Antibody designs against a TerB family protein

The target was a TerB family tellurite resistance protein from a Cytophagales bacterium, possibly a single domain of it. The binder was an antibody Fv, numbered sequentially along each chain. All structures were computer models, and all effects on binding were predicted from them.

Target: MFELFESKKTKQIQKHLRNMVILGASDGQLQQTEKEILLKIGTRHGLKKSAIEKIMANPGHKHLPLGKNNEERFQQVYDMVEMTLSDGIAHETELHFCVEMAEKLGFQKSVVGLLIRKISLSIIEGTDKETIKKEVIALLPSFAL

Starting design: VH: EVKLEESGGGLVQPGGSMKLSCAASGFPFKKYKMDWVRQSPEKGLEWVAEIHSKSRNYAIHYAESVKGRFTVSRDDSKSSVYLQMNSLRAEDTGIYYCSGPLKEYWGQGTLVTVSA VL: QVVLTQSPGIMSASPGEKVTITCSASSSVSFIYWFQQKPGTSPKLWIYSTSFLASGVPARFRGSGSGTSYSLTISRMEAEDAATYYCQQDNYLPPTFGGGTKLEIK

Predicted structure:
């Protein structure tokens, strides 16, 4: 059971990392600073450098669509933030990178920064995910697109 | 509610030592990096040190101006971060703040005065 | 280390005036922070990631810039905006602050 959870979590982490690579490369090649951030995020979650580099070389898809409804949009942003804050490391550079990736995904720049900060601070302050979801979804019609 | 409270400041002579404390509450302190920042009229705001969480092996970095003289530490069981200041100089005078995650949380500051 | 130079060091503005404070970096950074500080209080995060307002910051504030050139703008000065404003970079160790801009109300 423990090994099954690790395999499932590892695949989920790889999926989220792959999505960030696709977004970062959507307007050209990944910048060196973006590659460094993706390596940091991936290795922090236990991925080998070679696996991360393989994902960056061949992410599979060319585009990722913005979620079709508020539930999906919340989940997209929450996953980015949670992966960045996983293990309790609050890296402002990495959260700024999340803002850039969400913008490339289709969020309004001025709006998504506020959402990412609200999610980040709520997680830090110990607010449960369902409460965060309710509060953020109530704001999403005002902030998306 | 997140709260950071510095203590331990006061008057000290050059060459002396002092230990500052910062007590944290309202968030899972052990998961997050903590910083010390100081402020003086002459130099304004100046970052002093950072100490990372256990997941980053408690990695520590110092401003060059304090390296070798100051030691930052943390006690996760007490939700506290500390700054041991040795070989104090007049230019170390200032208000010392502890700062929490994402630059959102600051204590009220504690005054350190280094004067003959 | 990245040196941040703020300009002006001190300025006054009348109510309703547009205010612009600049922050120039000695080498390129990805984004900056702005802090507001009033006498006797700790710094408050005001703008993060160059352009996003912190919680409770009035909409008349705007942050902008890239590379080595950044600014904080107040579209219409109000008395409560009188404070000292600091920019900060934390993209490279050591994190560094600008020298501050003291904004006074006329």
């Amino acid at each position: 059971m423990f090994e099954l959870f690790e395999s499932k979590k590892t695949k989920q982490i790889q999926k989220h990392l792959r999505n960030m690579v696709i977004l970062g490369a959507s307007d050209g090649q990944l910048q060196q600073t973006e590659k460094e951030i993706l390596l940091k995020i991936g290795t922090r979650h236990g991925l080998k450098k070679s696996a991360i580099e393989k994902i960056m070389a061949n992410p599979g898809h060319k585009h990722l669509p913005l979620g079709k409804n508020n539930e999906e949009r919340f989940q997209q942003v929450y996953d980015m933030v949670e992966m960045t804050l996983s293990d309790g490391i609050a890296h402002e550079t990495e959260l700024h990178f999340c803002v850039e990736m969400a913008e490339k995904l289709g969020f309004q720049k001025s709006v998504v920064g506020l959402l990412i900060r609200k999610i980040s601070l709520s997680i830090i302050e110990g607010t449960d995910k369902e409460t965060i979801k309710k509060e953020v979804i109530a704001l999403l019609p005002s902030f998306a697109l | 509610e997140v709260k950071l409270e510095e203590s331990g400041g006061g008057l000290v002579q050059p060459g002396g030592s002092m230990k500052l404390s910062c007590a944290a509450s309202g968030f899972p302190f052990k998961k997050y990096k903590m910083d010390w920042v100081r402020q003086s009229p002459e130099k304004g705001l100046e970052w002093v040190a950072e100490i990372h969480s256990k997941s980053r092996n408690y990695a520590i970095h110092y401003a060059e101006s304090v390296k070798g003289r100051f030691t930052v530490s943390r006690d996760d069981s007490k939700s506290s971060v500390y700054l041991q200041m040795n070989s104090l100089r007049a230019e170390d005078t200032g208000i010392y703040y502890c700062s929490g995650p994402l630059k959102e949380y600051w204590g009220q500051g504690t005054l350190v005065t280094v004067s003959a | 280390q990245v040196v941040l130079t703020q300009s002006p060091g001190i300025m006054s503005a009348s109510p309703g005036e547009k205010v612009t404070i600049t922050c120039s970096a000695s080498s390129s950074v990805s984004f900056i922070y702005w802090f507001q500080q009033k006498p006797g209080t700790s710094p408050k995060l005001w703008i993060y990631s160059t352009s996003f307002l912190a919680s409770g910051v009035p909409a008349r504030f705007r942050g902008s810039g890239s590379g080595t050139s950044y600014s904080l703008t107040i579209s219409r000065m109000e008395a409560e905006d009188a404070a000292t404003y600091y920019c900060q970079q934390d993209n490279y160790l050591p994190p560094t602050f600008g020298g501050g801009t003291k904004l006074e109300i006329k």

The Fv sat on a largely helical surface. Heavy-chain F27, Y32, P101, L102 and Y105 gathered around target L121, I124 and E125, while heavy-chain E104 formed a salt bridge with target R117. Heavy-chain S55 and R56 reached the target loop around I89. The light chain covered target E92, T93, H96, V99 and G113. Each design was compared with the template, the best sequence up to that point.

The first design combined heavy-chain K103→L and Y105→Q with light-chain S49→D and S51→N. Predicted affinity fell sharply, and no reliable pose emerged. Heavy-chain Y105 had hydrogen-bonded to target E125, and light-chain S49 to target H96, while the other two positions only grazed the target. No single substitution could be blamed.

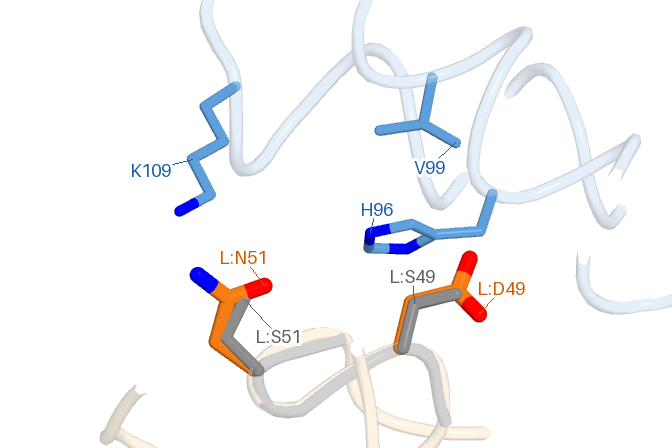
Light-chain S49→D and S51→N, overlaid on the template pose near target H96, V99 and K109, with old side chains gray, new ones orange and target residues blue. Dashes in these pictures mark polar contacts in a single prediction; the discussion ignores those that don't recur across predictions.

Heavy-chain Y32→F with P101→N scored far below the template, without a dependable pose. Both original rings had rested on target I124, so a polar, more flexible asparagine may have disturbed that hydrophobic contact.

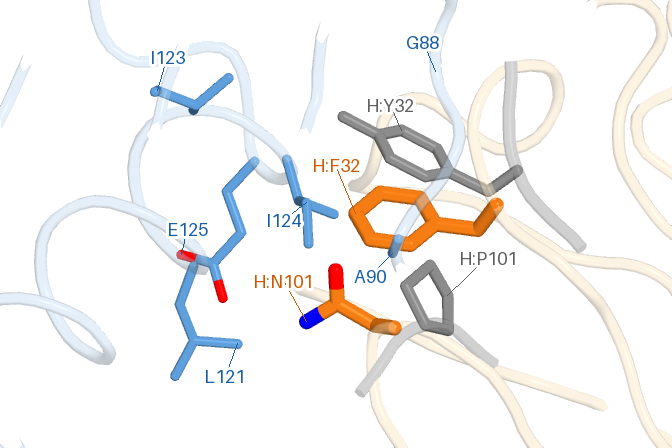
Heavy-chain Y32→F and P101→N, overlaid on the template pose near target G88 and I124.

Pairing heavy-chain Y32→F with light-chain F31→S gave a large predicted loss and an uncertain placement. Serine would cover little of target E92, T93 and H96, where the phenylalanine had lain. Y32→F was shared with the previous design but never tested alone.

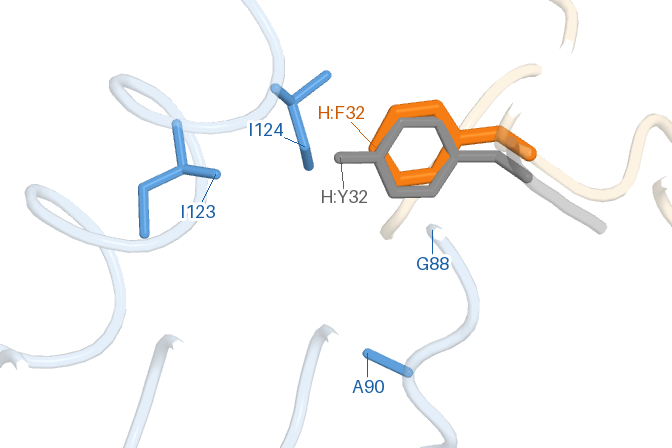
Heavy-chain Y32→F beside target G88, A90 and I124.

For heavy-chain E104→D, the predicted effect was negative. The glutamate had paired with target R117 and leaned on L121. Aspartate keeps the charge but is one carbon shorter, so reach probably mattered, though the model was too uncertain to show it.

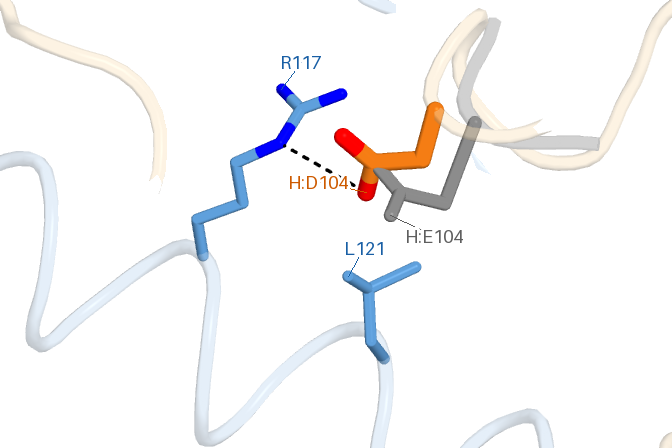
Heavy-chain E104→D beside target R117 and L121.

Heavy-chain P28→L brought a large predicted gain and became the template. Proline had only brushed target I124. Leucine made a backbone-to-backbone hydrogen bond with it and packed against target G126, while heavy-chain F27 gained contact with target E125. Proline lacks a backbone NH, so restoring that donor plausibly explained much of the gain.

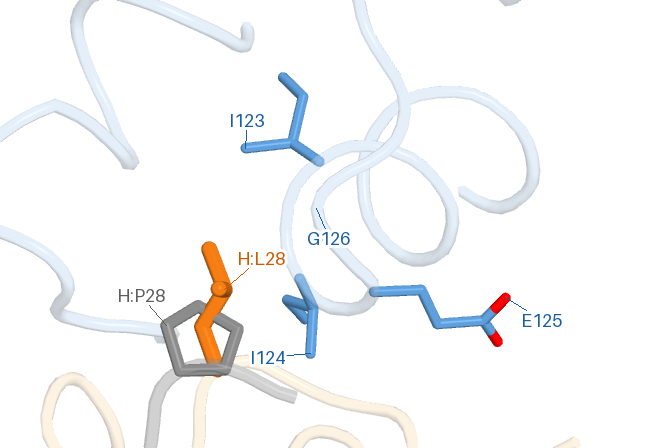
Heavy-chain P28→L beside target I124, E125 and G126.

With light-chain D90→S, predicted affinity dropped steeply. The local chemistry looked attractive: serine replaced a negative charge near target E92 with a hydrogen bond, and heavy-chain K103 gained a salt bridge to the same glutamate. However, heavy-chain Y32 lost contact with target A90, and heavy-chain L102 with target E92. These shifts did not clearly explain so large a loss.

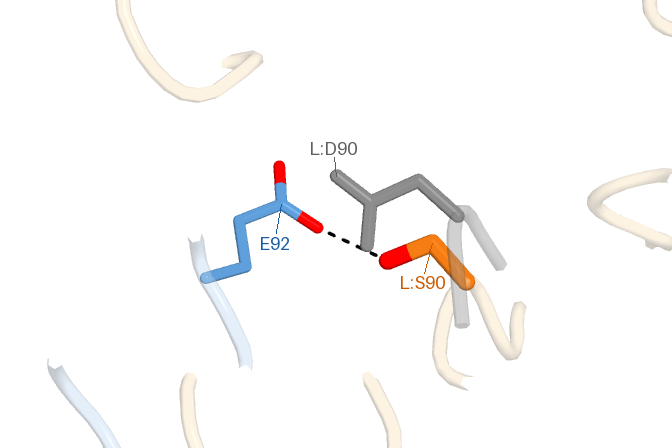
Light-chain D90→S beside target E92.

Heavy-chain F27→N scored below the template. The ring had covered target I124 and E125, whereas asparagine held no stable contact. The backbone hydrogen bond of heavy-chain L28 also vanished, suggesting that the ring helped position this stretch of CDR-H1.

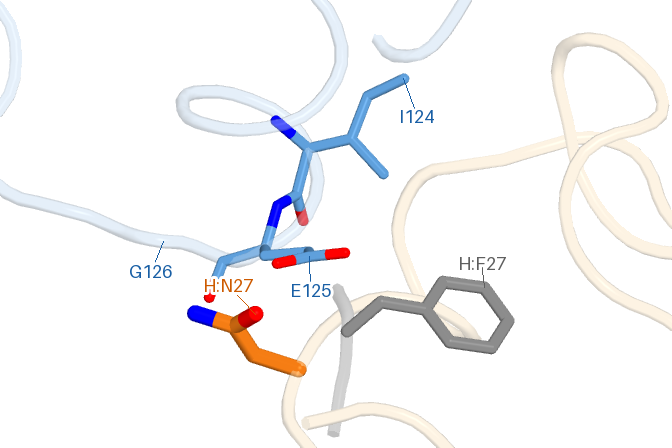
Heavy-chain F27→N beside target I124, E125 and G126.

Heavy-chain R56→Q left predicted affinity about level and was not kept. Glutamine preserved the packing on target I89 but lost the hydrogen bond to H91, which therefore seemed dispensable.

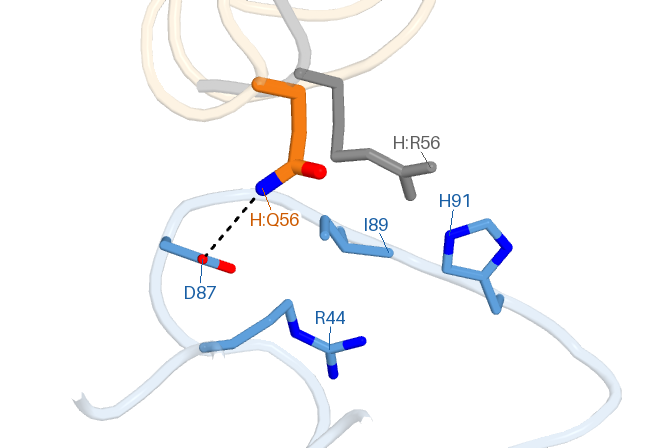
Heavy-chain R56→Q beside target I89 and H91.

Heavy-chain F27→R, R56→K, P101→S and Y105→G together had a strongly negative predicted effect, leaving no credible pose. Apart from the conservative R56→K, each removed a ring that had met target I124 or E125, probably leaving that patch poorly covered.

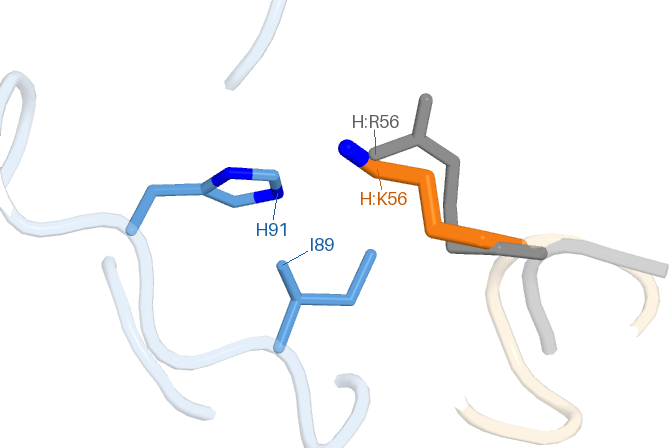
Heavy-chain R56→K, overlaid on the template pose near target I89 and H91.

Heavy-chain F27→W, L102→Y and E104→L with light-chain F52→H also scored far below the template and could not be placed reliably. Heavy-chain L102 had nestled among target A90, L95, L121 and I124, where tyrosine may have been too bulky, and leucine at 104 could not form the salt bridge to target R117. The individual effects remained unresolved.

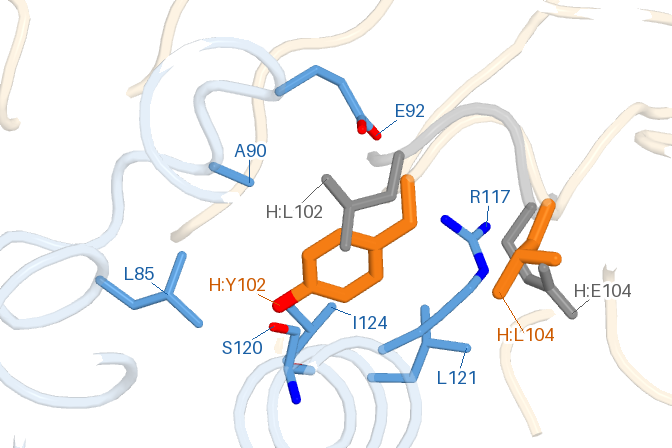
Heavy-chain L102→Y and E104→L, overlaid on the template pose near target A90, R117, L121 and I124.

Light-chain F31→L with Y48→F raised predicted affinity, and both were carried forward. Leucine retained the contacts with target E92, T93 and H96. Phenylalanine gave up a hydrogen bond to the backbone of target G113 but packed against G113 and R117, and heavy-chain Y105 regained packing on target E125. Nonpolar contact appeared sufficient at both sites, though neither substitution was isolated.

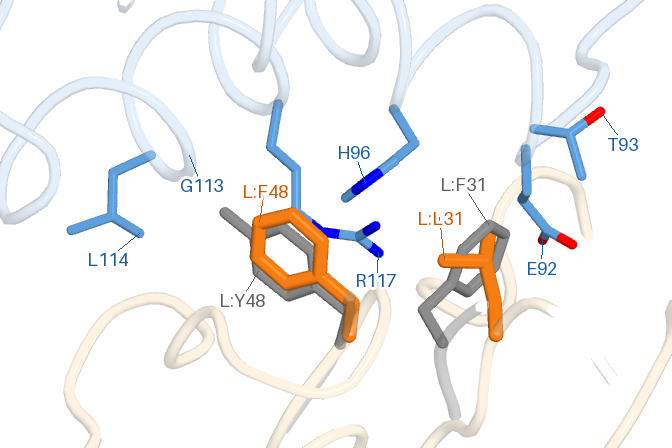
Light-chain F31→L and Y48→F beside target T93, H96, G113 and R117.

Heavy-chain F27→T and Y32→D with light-chain Y33→W and F52→Y produced a large predicted loss. New hydrogen bonds joined heavy-chain T27 to the target E125 backbone, heavy-chain D32 to the target G88 backbone, and light-chain Y52 to target E103. But both heavy-chain rings were gone from target I124, heavy-chain L28 lost its hold, and light-chain W33 lacked the tyrosine's hydrogen bond to target E92. The new bonds apparently could not compensate.

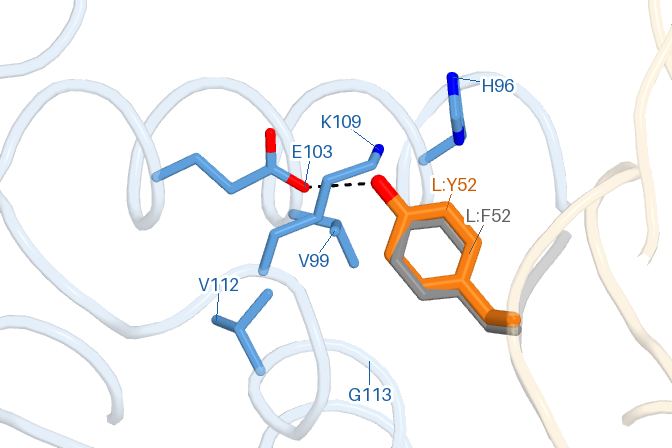
Light-chain F52→Y beside target H96, V99, E103 and G113.

Predicted affinity fell far with heavy-chain L28→P and light-chain F52→N. The returning proline removed the backbone hydrogen bond to target I124, consistent with the earlier result at this position. Asparagine still touched target G113 but no longer V99, which may have added to the loss.

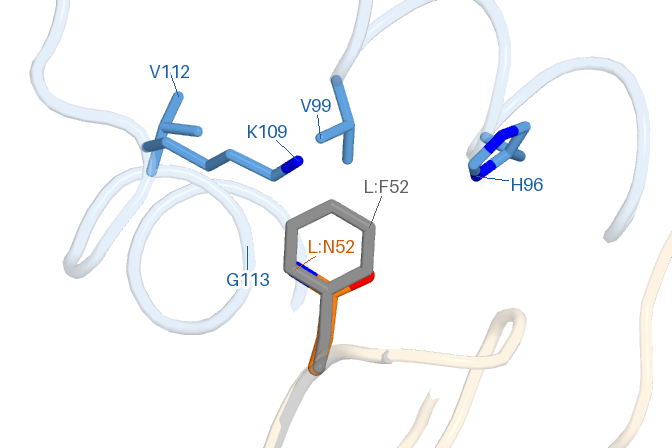
Light-chain F52→N beside target V99 and G113.

Heavy-chain L102→M with Y105→F scored about even with the template, which stayed in place. Methionine kept the leucine's contacts and added packing on target R117 and S120. Phenylalanine stayed on target L121 but lost E125. The effects may have cancelled, or both may have been small.

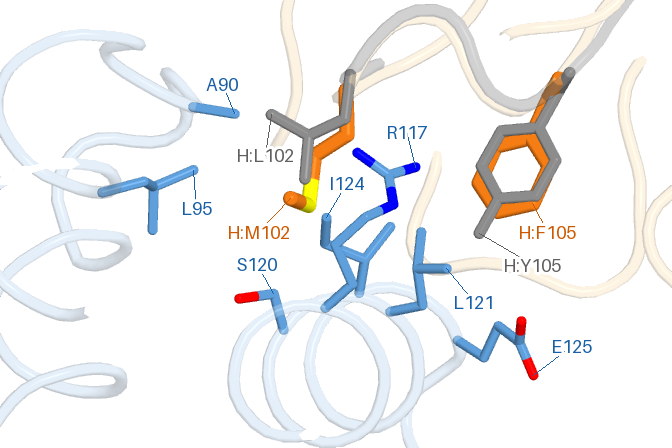
Heavy-chain L102→M and Y105→F beside target R117, S120, L121 and E125.

Heavy-chain R56→Q with light-chain S30→K, D90→S and Y92→S gave a predicted gain, and all four entered the template. Heavy-chain Q56 stayed on target I89, light-chain K30 grazed target T33, and light-chain S92, like the tyrosine, made no lasting contact. Light-chain S90 relieved the charge repulsion with target E92 and hydrogen-bonded to it, as light-chain Y33 lost its own bond there. Alone on an earlier template, D90→S had scored far lower, so its effect seemed to depend on the surrounding sequence.

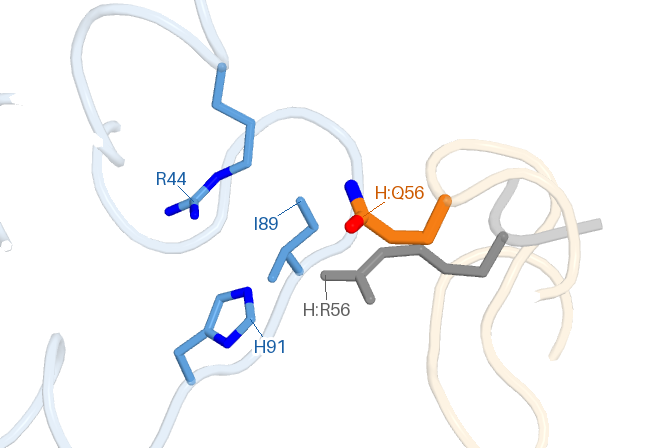
Heavy-chain R56→Q beside target R44, I89 and H91.

The predicted effect of light-chain Y33→E was negative. Tyrosine had packed on target E92, whereas glutamate formed a salt bridge with target R117. Heavy-chain K103 lost its packing on target E92, and light-chain S90 its hydrogen bond. The added negative charge may have unsettled that group of contacts.

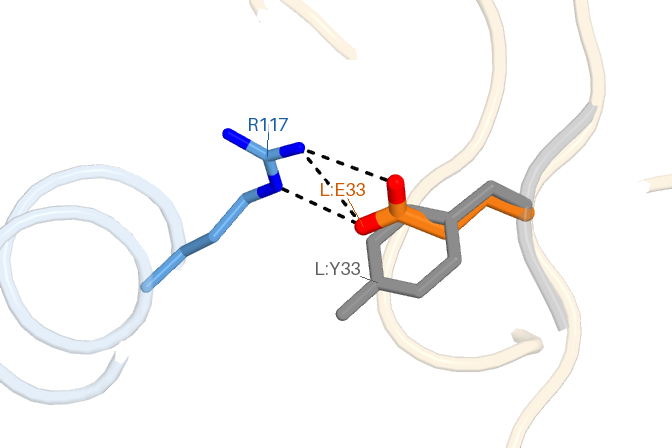
Light-chain Y33→E beside target R117, with the template overlaid on the new pose.

The best design carried heavy-chain P28→L and R56→Q with light-chain S30→K, F31→L, Y48→F, D90→S and Y92→S. It scored far above the start, with a confidently modelled interface.

Final design: VH: EVKLEESGGGLVQPGGSMKLSCAASGFLFKKYKMDWVRQSPEKGLEWVAEIHSKSQNYAIHYAESVKGRFTVSRDDSKSSVYLQMNSLRAEDTGIYYCSGPLKEYWGQGTLVTVSA VL: QVVLTQSPGIMSASPGEKVTITCSASSSVKLIYWFQQKPGTSPKLWIFSTSFLASGVPARFRGSGSGTSYSLTISRMEAEDAATYYCQQSNSLPPTFGGGTKLEIK

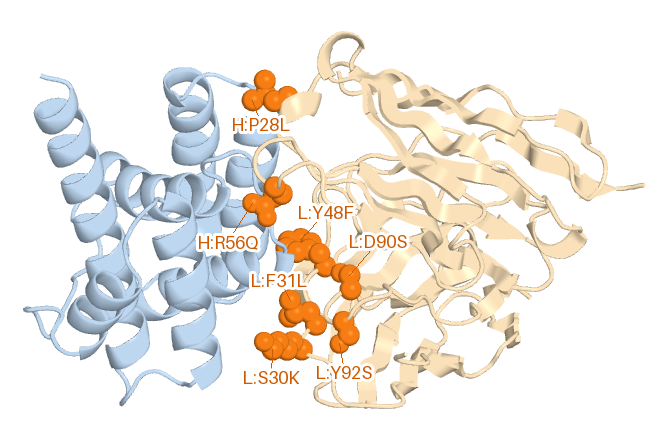
The final complex, with the target pale blue, the binder pale orange and the side chains that differ from the start as orange spheres.

The predictions favored hydrophobic cover over target L121 and I124, provided by rings at heavy-chain 27, 32, 101 and 105 and an aliphatic side chain at 102. They favored a free backbone NH at heavy-chain 28, with leucine the tested example, and glutamate at heavy-chain 104 to reach target R117. On the light chain, nonpolar residues at 31, 48 and 52 suited target H96, R117 and V99. Target E92 was best met by heavy-chain K103 and light-chain Y33 and S90, although that serine appeared in a gain only alongside other substitutions.

The predictions argued against proline at heavy-chain 28, small polar residues at heavy-chain 27, aspartate at heavy-chain 104 and glutamate at light-chain 33. New hydrogen bonds or salt bridges did not raise predicted affinity when existing packing was broadly disrupted.